Nanobody variants against Alistipes DNA primase

Target, DNA primase from Alistipes: MNILNTISIKNYLTEMNIHPVKHYGYYGMYYSPLREDRNASFKVDYTKNLWRDFGTNEGGTLIDLIMHMEHCSFHEAASKLEEKYTGM

Starting nanobody, numbered sequentially along the chain: EVQLVESGGGVVQPGGSLRLSCAASGFTFDEIIMSWVRQAPGKGPEWVSSIDGDGEYKMYADSVKGRFTISRDNSKNTLYLQMNSLRPEDTALYYCAKDYTFPLEAERSSQGTLVTVSS

A model of the two together, with the target as the first chain:
């Protein structure tokens, strides 16, 4: 298991000042951070630590989310995440 | 035990309408995101529509937007799909799914209901 993917998607988004518009016990609905979204069609499953954008039919882990948000490779996303959470 | 039972399928002509139902039991229905998925003969599963726990947010595949309406009645533990302006390409086995998440690896746990659009 990649230790970087155990970092909470919810907490990562909160640190970026991105909050759910509605949440339930195990998931939250968000305006998608990946596109112009006027319907809360982006789901974060807090138990599985996975996301899905119903508008694009894409989904994945935190690293996948960063790859989509930054338009970068896996290694670039992992490096950015390591730098953010380890200060290296 | 989680149970999902679909109904309302049938044979209709192009331009026709059908209303599908999915009766749910064995889980807390009013908290769960619910989805309709369809599978045409010889094809893989295709996501159709999803609705959040209280029905505030409804999501549709581009191929059905404007023609299909998802809804739910939490007092009856039932999910619905109103299908209007049906086309031959809508022909498929339709089933409901709870907690639809990526990756799509959950096995279908229900029989589904067959919709055939044919002139």
């Amino acid at each position: 298991m990649n230790i970087l993917n155990t970092i909470s998607i919810k907490n990562y988004l909160t640190e970026m000042n991105i909050h759910p518009v509605k949440h339930y016990g195990y998931y939250g609905m968000y305006y998608s951070p990946l596109r112009e979204d006027r319907n809360a069609s982006f789901k974060v499953d807090y138990t599985k630590n996975l996301w899905r954008d119903f508008g694009t039919n894409e989904g994945g882990t935190l690293i996948d989310l960063i790859m989509h948000m930054e338009h970068c490779s896996f290694h670039e996303a992992a490096s950015k995440l390591e730098e953010k959470y380890t200060g290296m | 035990e989680v149970q999902l039972v679909e109904s309302g399928g049938g044979v209709v002509q192009p331009g026709g309408s059908l209303r599908l139902s999915c009766a749910a039991s064995g889980f807390t229905f009013d908290e769960i995101i619910m989805s309709w998925v369809r599978q045409a003969p010889g094809k893989g599963p295709e996501w159709v529509s999803s609705i959040d726990g209280d029905g505030e947010y409804k999501m549709y595949a581009d191929s059905v937007k404007g023609r299909f309406t998802i809804s739910r009645d939490n007092s009856k533990n039932t999910l619905y799909l109103q299908m209007n302006s049906l086309r031959p390409e809508d022909t498929a086995l339709y089933y409901c799914a709870k907690d639809y998440t990526f990756p799509l690896e959950a096995e279908r746990s229900s029989q589904g209901t067959l919709v055939t659009v044919s002139s």

All structures and binding changes here are computed predictions, not laboratory measurements.

Step 1. Y57F removes the hydroxyl from a binder tyrosine that rests on target V21, K22 and A40. The prediction is that this is probably a neutral change, and the starting design remains the parent. Phenylalanine keeps those contacts and adds target M29, suggesting that the hydroxyl is dispensable.

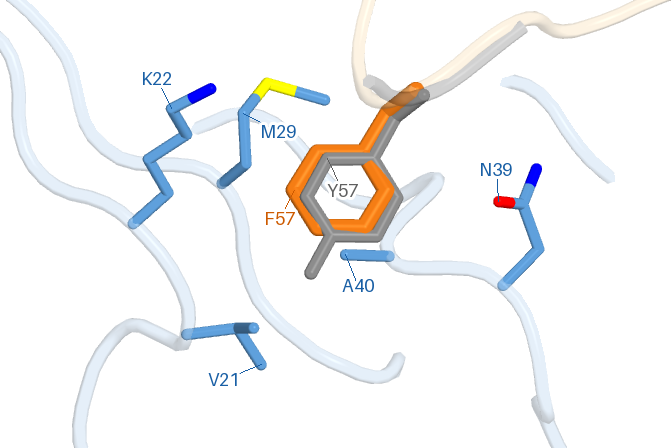
Y57F beside target V21, K22, M29 and A40, with the old side chain gray, the new one orange and target residues blue. Throughout, dashed lines are the polar contacts of just the one model drawn; the text follows the consensus of the predictions, so the two can differ.

Step 2. G53M adds a long side chain where the binder backbone hydrogen-bonds to target Y24 and Y27. The model reports severely impaired binding, and the mutation is dropped. No reliable pose emerges, plausibly because methionine has no room where the backbone comes so close.

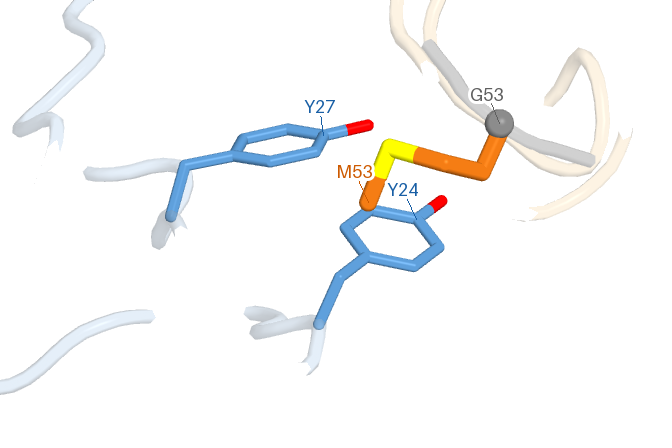
G53M laid onto the parent's pose, with target Y24 and Y27.

Step 3. D99T/F102R replaces an aspartate that hydrogen-bonds to target Y26 and forms salt bridges with K43 and K48, and a phenylalanine that grazes target R52, G59 and G60. The pair appears highly detrimental to predicted binding and is discarded. The model cannot place the variant confidently. Lost salt bridges or a positive charge near target R52 could each be responsible.

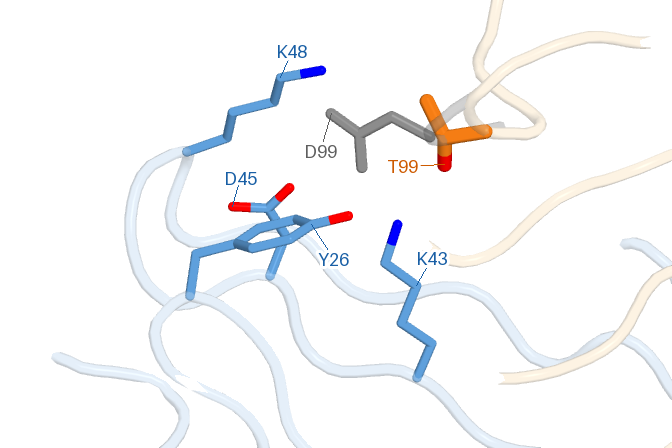
D99T laid onto the parent's pose, with target Y26, K43, D45 and K48.

Step 4. D52W replaces an aspartate that pairs with target K22 and both touches and hydrogen-bonds to Y24. Relative to the parent, it is predicted to be very damaging to binding, and it is not kept. The bound arrangement is uncertain, but tryptophan probably crowds a site suited to a small acid.

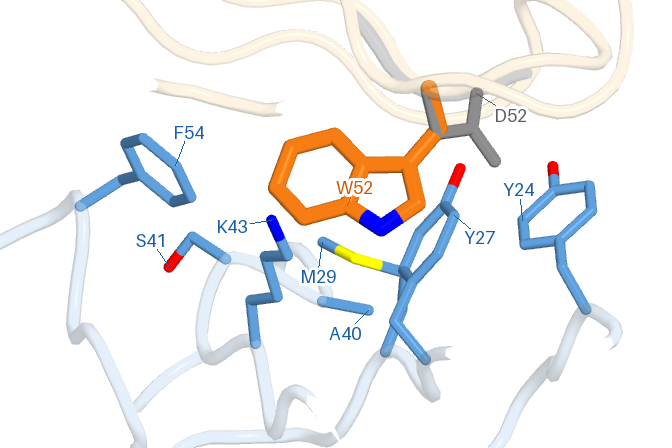
D52W laid onto the parent's pose, with target Y24, Y27, M29 and F54.

Step 5. D54W/Y57T changes another binder salt-bridge partner of target K22, along with the tyrosine lying on target V21, K22 and A40. All told, the variant is expected to bind more weakly, so the parent stands. There is no dependable pose to interpret, and the cost may lie in lost charge, reduced packing or both.

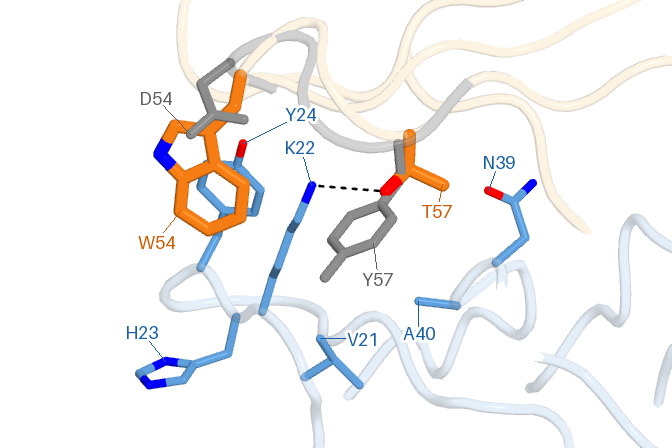
D54W/Y57T near target V21, K22, Y24 and A40.

Step 6. D52N/Y57W neutralizes the aspartate facing target K22 and Y24 and enlarges the ring against target V21, K22 and A40. With both mutations present, modelled binding appears diminished, and neither is retained. The variant has no clear placement. Asparagine cannot form a salt bridge and tryptophan may be too bulky, but their effects cannot be separated.

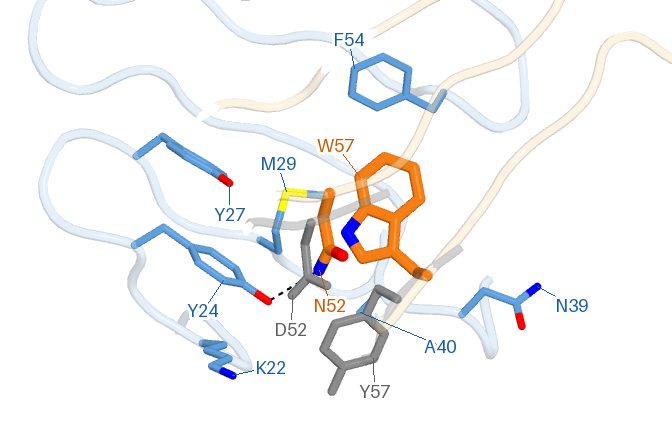
D52N/Y57W near target K22, Y24, M29 and A40.

Step 7. G53L puts a branched side chain on the glycine whose backbone bonds to target Y24 and Y27. The prediction marks this as probably a worse binder, and glycine stays. Again the pose is unreliable. Leucine costs less than methionine, but both results suggest little space beside these tyrosines.

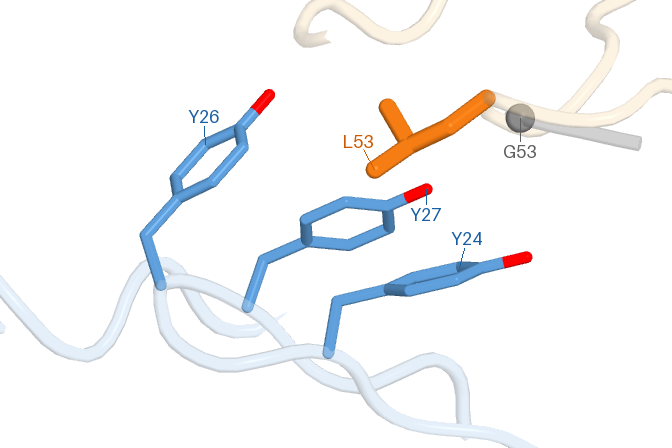
G53L beside target Y24, Y26 and Y27.

Step 8. E31F/E56D alters two binder glutamates: E31 makes a backbone hydrogen bond with target Y27, while E56 lies against target K22 in a salt bridge. The model indicates impaired binding, and the pair is set aside. No trustworthy structure shows why. Aspartate may be too short to reach the lysine, or the new ring may fit poorly.

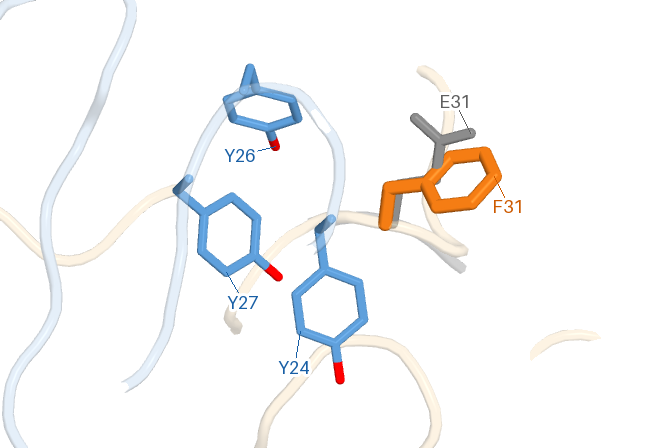
E31F beside target Y24, Y26 and Y27.

Step 9. I32V trims one carbon from a side chain leaning on target Y26. It appears inconsequential for predicted binding, and the parent keeps isoleucine. Valine only brushes target Y26 and Y27, so close packing here probably contributes little.

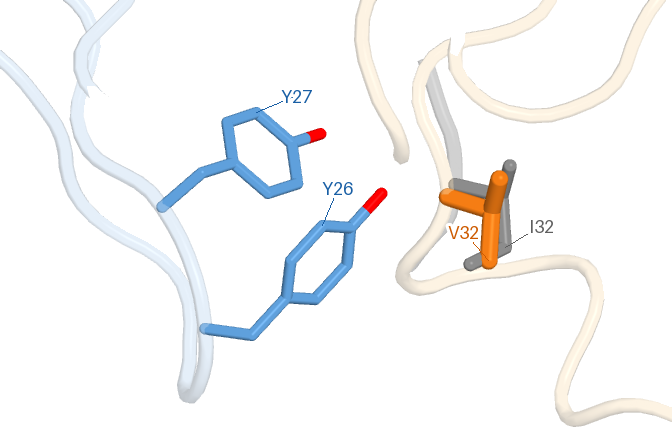
I32V beside target Y26 and Y27.

Step 10. Y100E exchanges a tyrosine resting on target R52 for an acid. Relative to the parent, it is predicted to benefit binding, and the variant becomes the new parent. Binder E100 makes a backbone hydrogen bond with target K43; elsewhere, binder E31 gains contact with target Y24, and binder F102 with target E58. Negative charge plausibly suits a region bearing target K43, K48 and R52, although E100 forms no salt bridge in this structure.

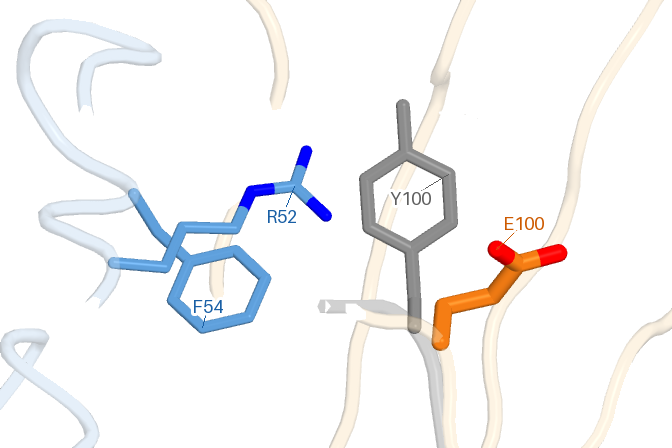
Y100E with target R52 and F54.

Step 11. I33F enlarges a binder residue that, in the new parent, sits against target Y27, K43 and F54. All told, the variant is predicted to bind much more strongly, and it takes over as parent. The ring keeps those partners and reaches target M29, with a backbone hydrogen bond to target Y26. Binder F102 also settles onto target G60. Phenylalanine probably fills the largely nonpolar patch better than isoleucine does.

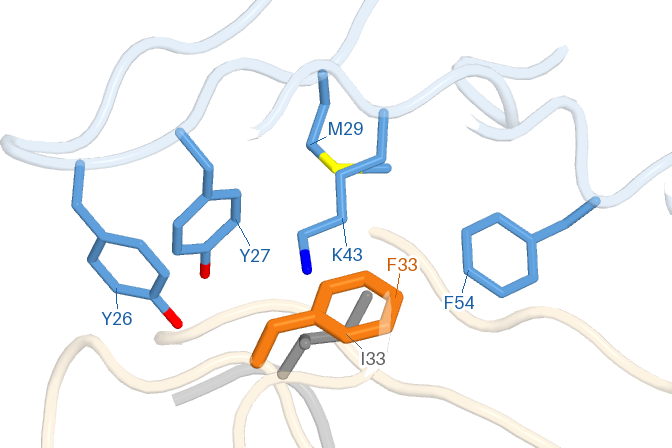
I33F among target Y26, Y27, M29, K43 and F54.

Step 12. F33P removes that ring from target Y27, M29, K43 and F54. With proline present, computed binding appears sharply diminished, so phenylalanine stays. No convincing complex is predicted. Proline offers less packing surface, lacks an amide hydrogen and constrains the chain, which may also disrupt the backbone bond to target Y26.

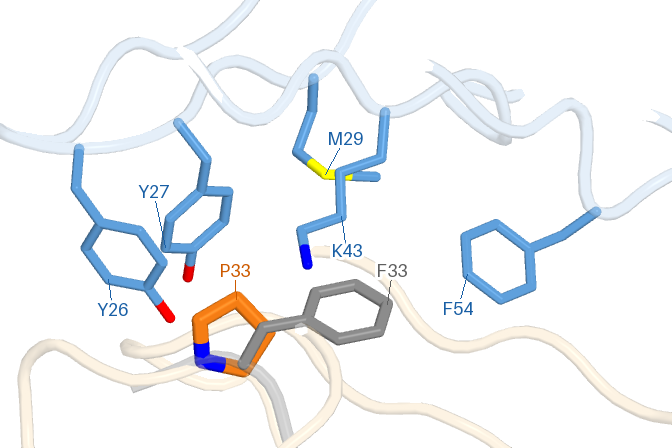
F33P laid onto the parent's pose, with target Y26, Y27, M29, K43 and F54.

Step 13. T101V swaps a hydroxyl for a methyl in a residue that hydrogen-bonds to target K43, touches D45, L50 and W51, and makes a backbone bond with R52. By prediction this is probably a neutral change, and it is not adopted. Valine retains only target D45 and L50, and binder F102 leaves target G60. A new salt bridge between binder E100 and target K48 may offset these losses.

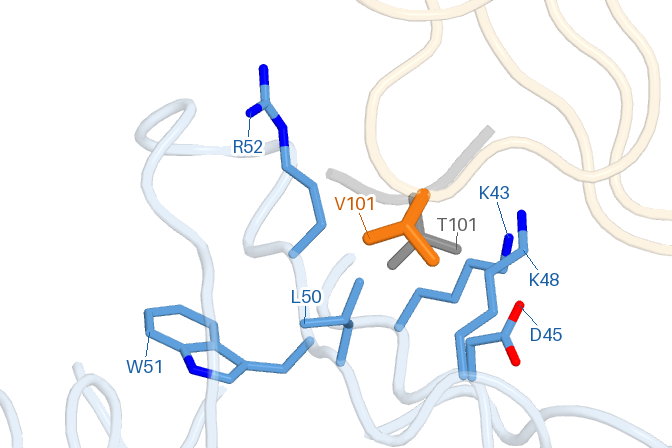
T101V among target K43, D45, K48, L50, W51 and R52.

Step 14. Y57H substitutes a smaller, more polar ring for the tyrosine now touching target V21, K22, M29 and A40. The model returns essentially unaltered binding, leaving the parent in place. Histidine keeps all but target V21, which therefore seems unnecessary. The salt bridge from binder D52 to target K22 also disappears without evident cost, perhaps because other acids lie nearby.

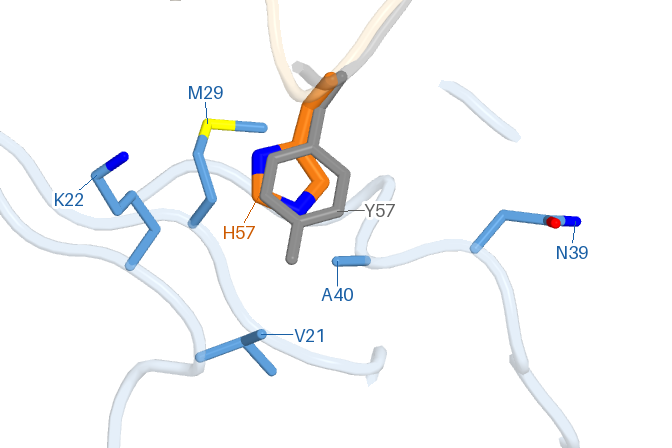
Y57H beside target V21, K22, M29 and A40.

Step 15. Y57I/F102L makes two aromatic residues aliphatic, the first lying on target V21, K22, M29 and A40, the second on target R52, E58, G59 and G60. The pair appears beneficial to predicted binding and is carried forward. Binder I57 contacts target K22, M29 and A40, and binder L102 contacts target L50 and G59. Binder P103 now meets target R52, while binder E105 rests against target K48 in a salt bridge. A better-seated loop could explain the gain, but neither mutation can be credited alone.

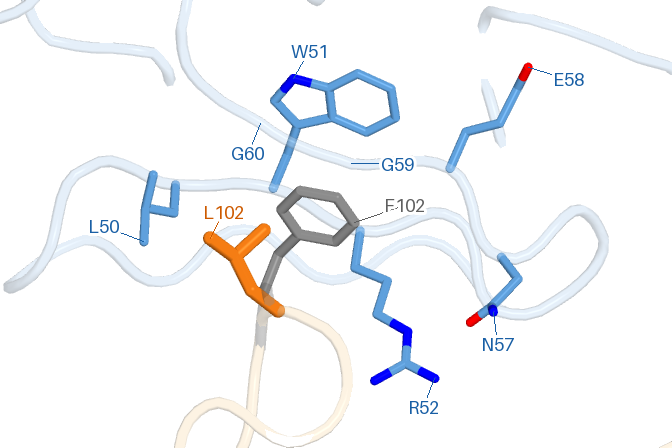
F102L among target L50, R52, E58, G59 and G60.

Step 16. D52W is made in the current parent, where the aspartate still pairs with target K22 and hydrogen-bonds to Y24. Relative to that parent, it is expected to be strongly detrimental to binding and is rejected. As in step 4, the pose is unresolved. Since step 14 tolerates losing the salt bridge, bulk or loss of the bond to target Y24 seems the likelier cause.

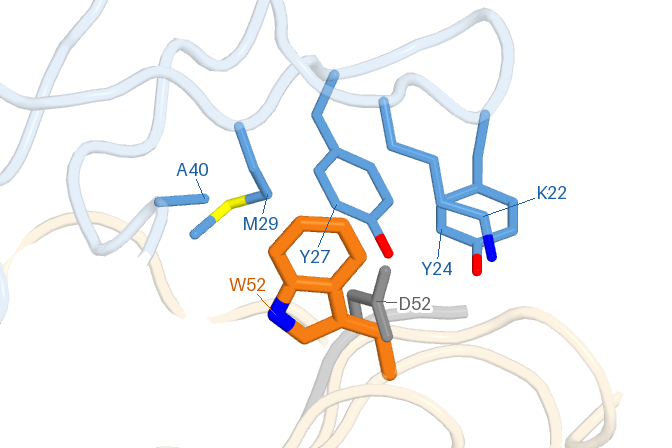
D52W laid onto the parent's pose, with target K22, Y24, Y27, M29 and A40.

Step 17. F33H puts a smaller, polar ring in place of the phenylalanine against target Y27, M29, K43 and F54. All told, the variant is predicted to bind more weakly, and the parent is retained. Histidine preserves the backbone bond to target Y26 but loses M29. Binder S50 and P103 gain contact with target F54 and N57 respectively, while binder E105 loses its packing against target K48. Poorer coverage of the nonpolar patch probably accounts for the decline.

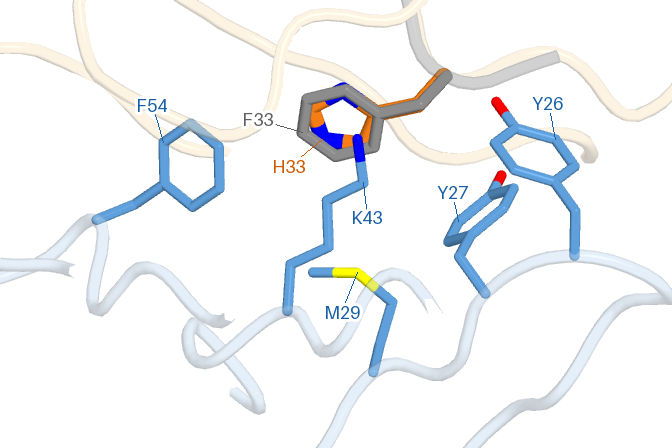
F33H among target Y26, Y27, M29, K43 and F54.

The best design in the series carries I33F/Y57I/Y100E/F102L. Its interface is modelled with confidence, and its predicted binding ranks far above that of the start.

Final sequence: EVQLVESGGGVVQPGGSLRLSCAASGFTFDEIFMSWVRQAPGKGPEWVSSIDGDGEIKMYADSVKGRFTISRDNSKNTLYLQMNSLRPEDTALYYCAKDETLPLEAERSSQGTLVTVSS

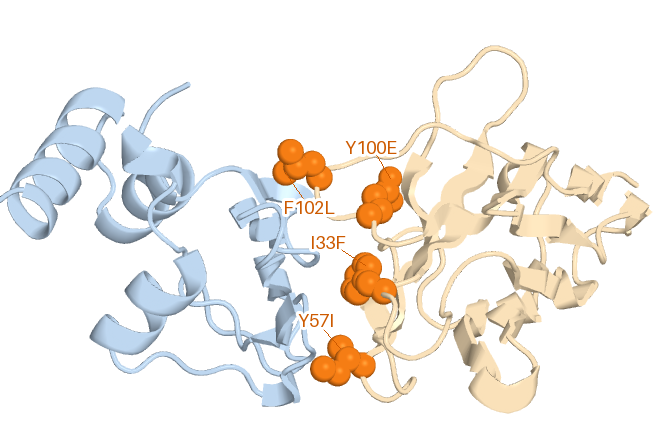
The final complex, with the target pale blue, the binder pale orange and side chains that differ from the start as orange spheres.

The predictions favor a large nonpolar ring at binder position 33, covering target Y27, M29, K43 and F54. Phenylalanine outranks isoleucine, histidine and proline there. They also favor glycine at binder 53, with its backbone against target Y24 and Y27, and a small residue such as aspartate at 52. Binder D52, D54 and E56 surround target K22 with negative charge, though the evidence for keeping the last two comes only from paired mutations.

In the binder loop facing target K43, K48 and R52, the predictions lean toward acids: glutamate is preferred to tyrosine at 100, and the best design retains D99 and E105. Isoleucine at binder 57 and leucine at 102 are favored as a pair. There is latitude at 57 for phenylalanine or histidine, and at 32 and 101 for valine. The changes to avoid are bulk at binder 52 or 53, proline or histidine at 33, and combinations that strip acids from this lysine-rich interface, especially D99T/F102R.